# Substitutions in a minibinder against a Bacillota 8-oxo-dGTPase

The target was an 8-oxo-dGTPase from Bacillota.

Target sequence: MQVIFYEFDVIDDEKLNFAVILTQYNDQWIYVKHKERQTWEIPGGRREPNESIENTARRELYEETGALTYNLSPLCVYSVKRGIDDESYGALYYSEVLELGPLPSVSEIGEIRIMQGLPSELTYPAIQPELYNKGLDKLYFRENK

Starting binder sequence: NDAKLTPEDFKEMNAISEQAKKILKELKAQGASKEEIYEALIDYRIKEFEKFGPDVIRDLKRMKKNLEEALAQ

Predicted complex (target, then binder):
């Protein structure tokens, strides 16, 4: 399994099937736990039919965290390669949440967690640390320009 | 997820969020407290989100009540 990063314009938009949002609230990160799982995830999810990848990010952000008012900016594209013919693509976003609402009652998420750093019990431990670290690098570069 | 929220509903929700950012900036410039800003934004949300259904509004109203109880302590 391999995680590969690209600038946004390199990969055809049609291939982007996931949005992952590094979500910050009060200088901490939001993580989500699905009702049927015991592990934490960076907020995100699969693109729906006829949905732009940016709208996927906005929809998942609301559905999974209850975020109501926020900034949203793209960071990069990533792919996950699991084998010769198994490669999937997603968009990595950053969001600064300004107003955090209630977790929607219809959400698949049972709990959110706001903390420094990255939780130890991750659903995707081979992928999400790579996304987190790449996201931090992109954000640090932006702040020092 | 209830299939009642359409892609167009989320476009409207995004527009409401952009307007809420303007309200937030104005209240900060006026020196409003964090609690005053939060209450004003949730009132705006309850008003604008009525069209998205009773489940969304119920969640927001419960959150407002919890905030009011916390402030009364």
């Amino acid at each position: 399994m391999q995680v590969i990063f690209y600038e946004f314009d390199v990969i055809d938009d049609e291939k982007l099937n996931f949005a992952v949002i590094l979500t910050q609230y009060n200088d901490q990160w939001i993580y989500v736990k699905h009702k049927e799982r015991q592990t934490w995830e960076i907020p995100g999810g699969r693109r729906e039919p006829n949905e732009s990848i940016e709208n996927t990010a906005r929809r998942e952000l609301y559905e999974e965290t209850g975020a109501l008012t926020y900034n949203l900016s793209p960071l990069c594209v990533y792919s996950v390669k699991r084998g010769i013919d198994d490669e999937s693509y997603g968009a990595l976003y950053y969001s600064e949440v300004l107003e955090l609402g209630p977790l929607p009652s219809v959400s698949e998420i049972g709990e959110i967690r706001i903390m420094q750093g990255l939780p130890s019990e991750l659903t995707y431990p081979a992928i999400q640390p790579e996304l987190y670290n790449k996201g931090l690098d992109k954000l640090y570069f932006r702040e020092n320009k | 997820n209830d299939a009642k929220l359409t892609p167009e509903d989320f476009k409207e929700m995004n527009a409401i969020s952009e307007q809420a950012k303007k309200i937030l900036k104005e209240l900060k410039a006026q020196g409003a407290s964090k609690e005053e800003i939060y209450e004003a934004l949730i009132d705006y949300r309850i008003k604008e989100f009525e069209k998205f259904g009773p489940d969304v509004i119920r969640d927001l109203k419960r959150m407002k009540k919890n905030l009011e109880e916390a402030l009364a302590q």

Every structure and every effect on binding described here was predicted by computation, and none was measured.

## 1. R45V

The R45V mutant, altered in helix 2 of the binder, scored below the starting design. R45 had rested against target L68, hydrogen bonded to the L68 backbone and to T69, and formed a salt bridge with target E99. With valine there, the binder could not be placed reliably on the target. Valine is short and has no polar group, so it probably could not replace these interactions. The starting design remained the parent.

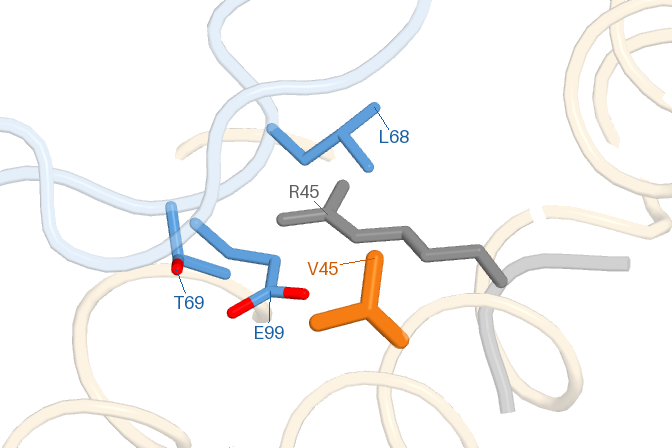
R45V beside target L68, T69 and E99, with the old side chain in gray, the new one in orange and the target's residues in blue. Dashes in these pictures mark polar contacts in a single prediction; the text goes by what most predictions agree on, which may be fewer bonds.

## 2. K11Q

K11Q, in binder helix 1, was predicted to be harmless, leaving the design about level with the parent. Neither the lysine nor the glutamine kept up any contact with the target. Removing the positive charge apparently mattered little at a position with no partner across the interface. The parent kept K11.

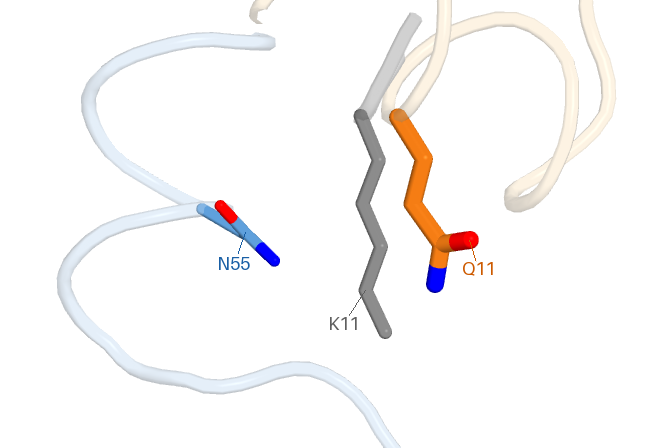
K11Q, shown with target N55.

## 3. I42T

The I42T mutant scored about the same as the parent. I42, in binder helix 2, only grazed target E99, and threonine did likewise. Both side chains branch at the beta carbon, but threonine is smaller and carries a hydroxyl, which found no hydrogen bond to the target. So marginal a contact seemed to tolerate either residue, and the substitution was not kept.

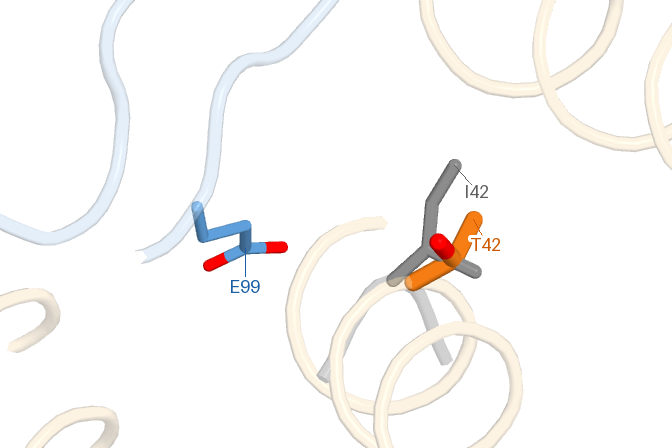
I42T, shown with target E99.

## 4. F10Y

F10Y, in binder helix 1, gave a better predicted binder. The phenylalanine had lain against R59, Y62 and E63 on a target helix. Tyrosine stayed against R59 and E63 and added a hydrogen bond to E63, although it did not contact Y62 in this model. Farther along helix 1, binder L24 came into contact with target L98.

Tyrosine keeps the aromatic ring and adds a hydroxyl that can donate a hydrogen bond to a carboxylate. That pairing was the likeliest source of the gain, perhaps helped by the new contact between leucines. This mutant became the parent.

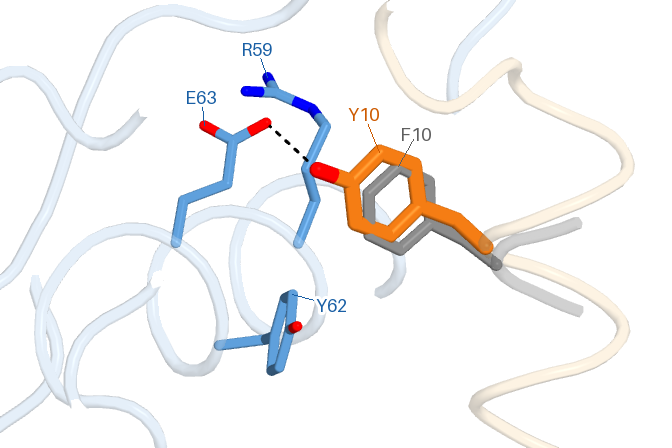
F10Y, shown with target R59, Y62 and E63.

## 5. R58L

Replacing the binder's R58, in helix 3, with leucine was predicted to be harmful. The arginine had made no lasting contact with the target, yet the mutant yielded no dependable model of the complex. The contacts did not explain this. An effect on the binder's own fold or surface charge was possible, and R58 was retained.

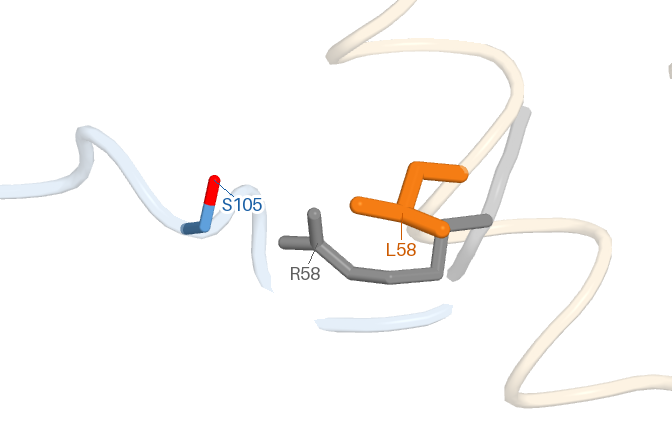
Binder R58L, shown with target S105.

## 6. Y38R

The Y38R mutant scored above the parent. Position 38, in binder helix 2, had no persistent target contact as either tyrosine or arginine, so no direct interaction accounted for the gain. The target is acidic overall, and an extra positive charge might have suited it at longer range, but that remained a conjecture. Y38R was carried forward together with F10Y.

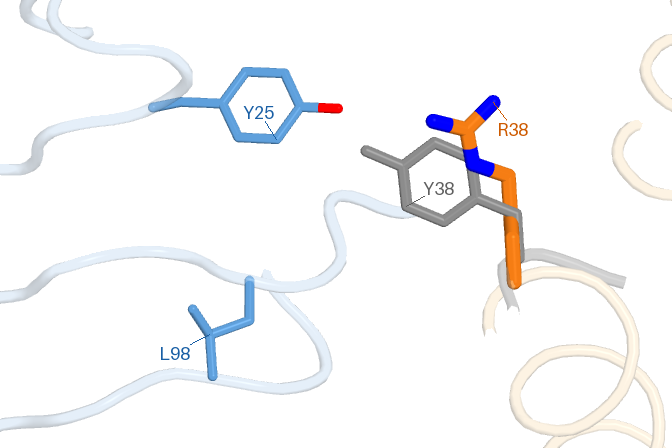
Y38R, shown with target Y25 and L98.

## 7. D59K

D59K, in binder helix 3, was predicted to be neutral. The aspartate had rested against P102, in a target loop. Lysine kept that contact and reached the backbone of target L103 with a hydrogen bond, while the backbone of binder D2 gained a hydrogen bond to target S105.

A lysine amine can donate to a backbone carbonyl, which a charged aspartate cannot do. The added bonds nevertheless brought no clear benefit in this parent, and D59 stayed.

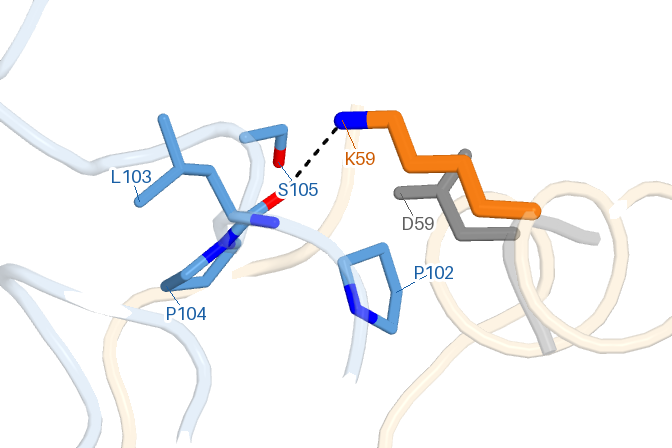
D59K, shown with target P102, L103, P104 and S105.

## 8. N14D

The N14D mutant was a poorer predicted binder than the parent. N14, in binder helix 1, lay against the target's R58. Aspartate lay there too, but formed no salt bridge with the arginine. Elsewhere, binder K21 picked up a hydrogen bond to the backbone of target Y70.

Asparagine and aspartate are nearly the same size, so the loss probably came from introducing a charge or removing the amide's hydrogen bond donor. A nearby arginine was not enough to make an acid favorable. The parent kept N14.

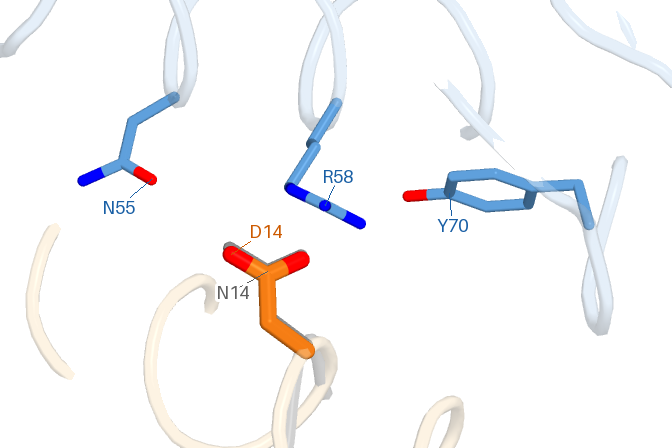
N14D, shown with target N55, R58 and Y70.

## 9. S17N

S17N, in binder helix 1, was predicted to be helpful. Serine had hydrogen bonded to the backbone of L68, in a target strand. Asparagine preserved that bond and also settled against L68, and binder K21 gained a hydrogen bond to the backbone of target Y70.

An amide can both donate and accept hydrogen bonds, which suits the exposed backbone of a strand, and its greater size probably filled the space better than serine did. The K21 bond had also appeared in the N14D mutant, which scored below its parent, so it was no guarantee of a gain. The parent now carried F10Y, S17N and Y38R.

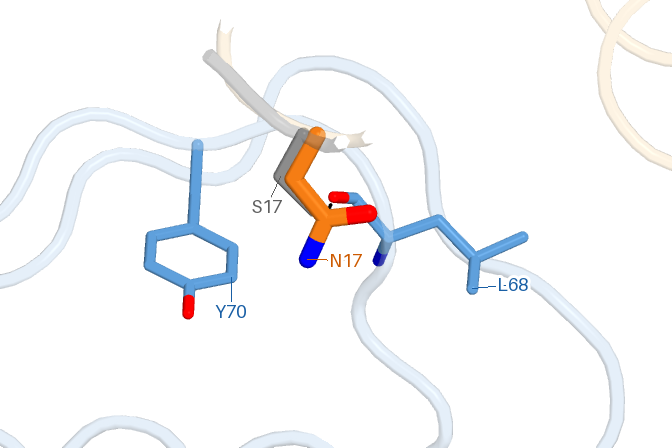
S17N, shown with target L68 and Y70.

## 10. L5I

The L5I mutant scored far below the parent. L5, in the binder's N-terminal loop, had nestled against target Y62, whereas isoleucine made only glancing contact with it. The two residues are isomers and similarly hydrophobic, but isoleucine branches closer to the backbone. The large loss suggested that the contact with Y62 depended on leucine's shape as well as its nonpolar character. L5 was retained.

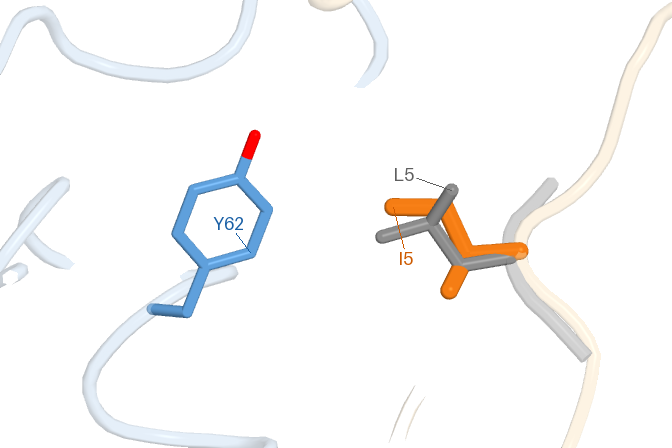
L5I, shown with target Y62.

## 11. R45F

R45F, in binder helix 2, made a much poorer predicted binder. Phenylalanine still lay against target L68, but the hydrogen bonds to the L68 backbone and T69 were gone, as was this position's salt bridge with E99.

The surrounding contacts also shifted. Binder N17 gave up its bond to the L68 backbone, instead bonding to the backbone of target Y70 and resting against that residue. Binder R38 formed a salt bridge with E99. Binder L5 lost target Y62, and binder E18 lost a salt bridge with target R58. Together with R45V, this suggested that a nonpolar side chain could not satisfy the polar groups facing position 45. The substitution was discarded.

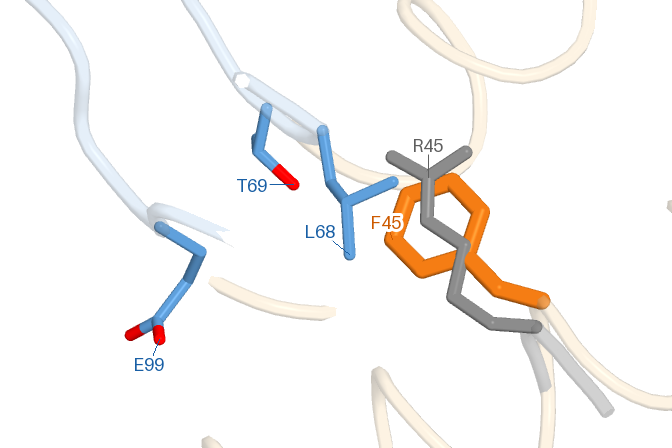
R45F, shown with target L68, T69 and E99.

## 12. K4Q

With K4Q, the design scored about level with the parent. K4, in the binder's N-terminal loop, had only brushed target E48, and glutamine made no regular contact at all. The opposite charges had not formed a salt bridge, so there was probably little to lose. The parent was unchanged.

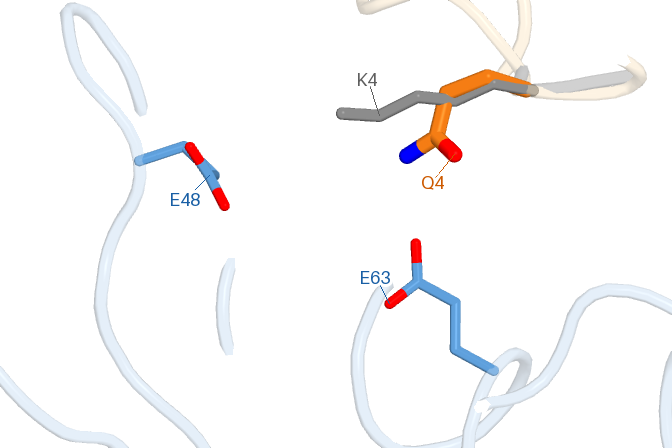
K4Q, shown with target E48 and E63.

## 13. M13Y

M13Y, in binder helix 1, was predicted to be very harmful. Methionine had fitted against target Y62, and the tyrosine mutant gave no trustworthy binding arrangement. Methionine is slender and flexible enough to mold itself to an aromatic ring. A rigid, bulkier tyrosine may have crowded the site, although no reliable model was available to confirm a clash. M13 was kept.

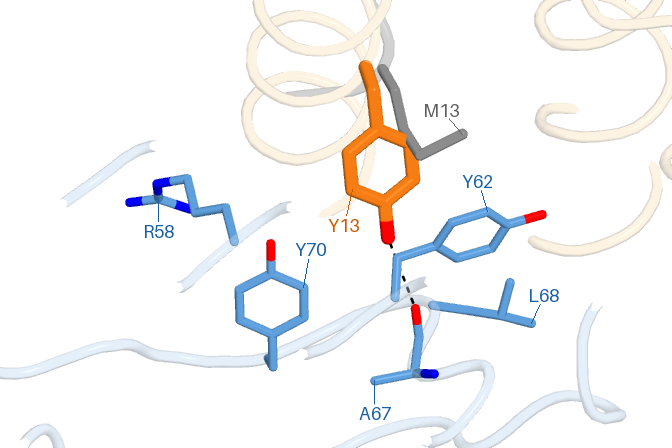
M13Y, shown with target R58, Y62, A67, L68 and Y70.

## 14. L5E

The L5E mutant fell far below the parent. In place of leucine's contact from the binder's N-terminal loop to target Y62, there was no convincing complex to inspect. Glutamate would put a charge where a nonpolar side chain had covered the ring, probably at a cost in lost hydration. With isoleucine also disfavored, position 5 appeared sensitive to both shape and polarity. The parent kept leucine.

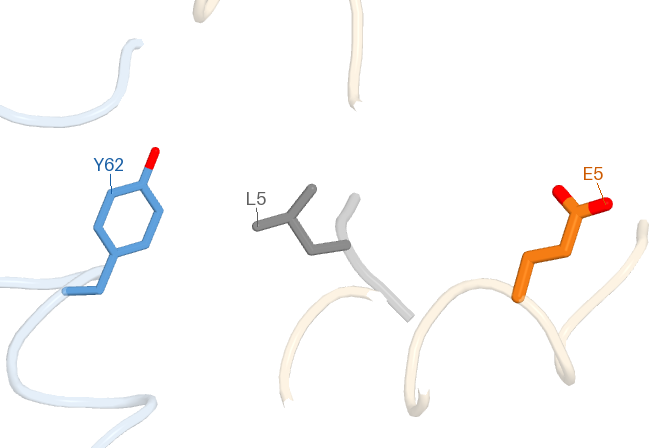
L5E, with the mutant laid onto the parent's pose and shown with target Y62.

## 15. K21R

K21R, in binder helix 1, scored below the parent. Lysine had lain against target T69 and L98 and hydrogen bonded to N71 and the backbone of Y70. Arginine kept the T69 contact and the N71 bond but lost the interactions with L98 and Y70. Since the charge was unchanged, the broad, flat guanidinium group probably fitted these strand residues less well than lysine's compact amine. K21 stayed.

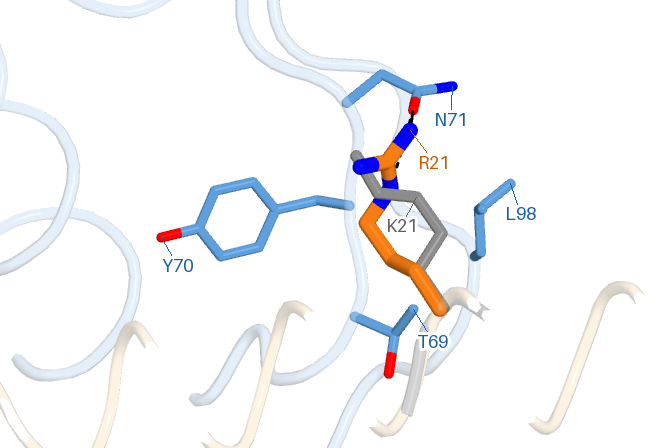
K21R, shown with target T69, Y70, N71 and L98.

## 16. D59K

D59K, made in binder helix 3 of a parent that now contained S17N, was predicted to be helpful. As in trial 7, lysine kept the contact with target P102 and added a hydrogen bond to the L103 backbone, and the binder's D2 backbone bonded to target S105. This time binder N1 also rested against S105, and binder R45 against target E99. Binder N14 lost its hydrogen bond to target N55 and its contact with target R58.

The lysine made the same contacts on both occasions, so they alone did not explain the different outcomes. S17N may have altered how the binder sat, or a modest benefit may have been obscured earlier by variation between predictions. D59K was carried forward.

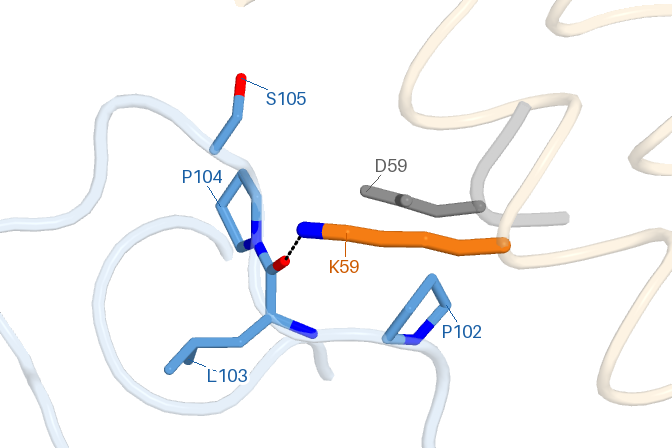
D59K in the parent containing S17N, shown with target P102, L103, P104 and S105.

## 17. N17L

The N17L mutant was a far poorer predicted binder. N17, in binder helix 1, had hydrogen bonded to the backbone of target L68, and with leucine the binder had no well-defined placement. Leucine is close to asparagine in size, but its side chain cannot form hydrogen bonds. Serine and asparagine had both bonded to the target strand, which pointed to a need for a polar group here. N17 was retained.

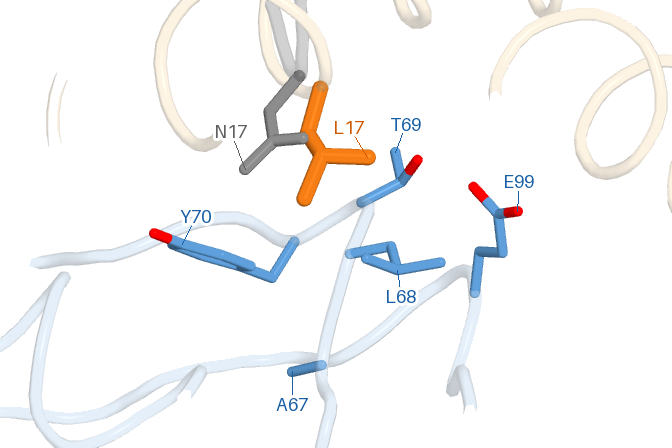
N17L, with the mutant laid onto the parent's pose and shown with target A67, L68, T69, Y70 and E99.

## 18. R45H

R45H, in binder helix 2, scored above the parent. Like arginine, histidine lay against target L68 and hydrogen bonded to its backbone. It exchanged the salt bridge and close packing with E99 for a hydrogen bond, and dropped the bond to T69.

Binder N14 regained its hydrogen bond to target N55. Binder N17 moved its bond from the L68 backbone to that of Y70 and came to rest against Y70. Binder Y10 and K21 lost contacts with target Y62 and T69, respectively.

N17 had shifted in the same way with R45F, so that movement alone was unlikely to explain the gain. The more telling difference was that histidine's ring nitrogens could bond to both the L68 backbone and E99, as neither valine nor phenylalanine could. The salt bridge itself appeared dispensable. R45H was kept.

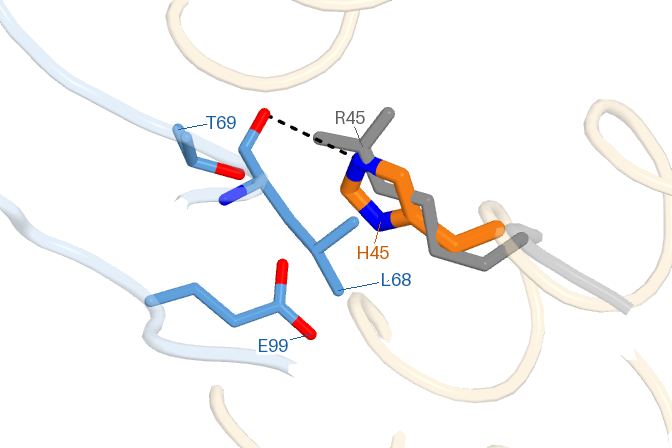
R45H, shown with target L68, T69 and E99.

## The resulting design

The R45H mutant was the best design overall, carrying F10Y, S17N, Y38R, R45H and D59K. It scored far above the starting design, and its interface was predicted with confidence.

Final binder sequence: NDAKLTPEDYKEMNAINEQAKKILKELKAQGASKEEIREALIDYHIKEFEKFGPDVIRKLKRMKKNLEEALAQ

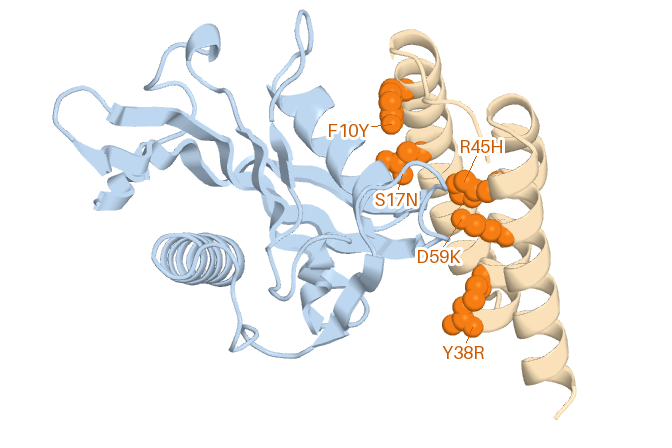
The whole final complex, with the target in pale blue, the binder in pale orange and the side chains that differ from the start as orange spheres.

## What the predictions favored for this target

At the target helix, the predictions favored well-fitted nonpolar side chains around Y62, supplied by binder L5, M13 and F49. They disfavored isoleucine or glutamate at position 5 and tyrosine at 13. Tyrosine was preferred at binder position 10, where it bonded to target E63, and asparagine was preferred to aspartate at 14, near target N55.

Along the target strands, they favored hydrogen bonding side chains: binder N17 for the Y70 backbone, H45 for the L68 backbone and E99, and lysine rather than arginine at 21, beside N71. Binder A20, L24 and L41 lay against target T69, L98 and E99, respectively, but were never varied.

At the target loop, binder K59, L60 and M63 covered P102, and the binder's N-terminus met S105. Lysine at 59, bonded to the L103 backbone, was neutral in one parent and helpful in another. Binder positions 4, 11 and 42 tolerated the substitutions tried, while arginine was favored at binder positions 38 and 58 for reasons the contacts did not reveal. The main things the predictions argued against were disturbing the fit around Y62 and putting nonpolar side chains at 17 or 45, where the target's backbone offered hydrogen bonds.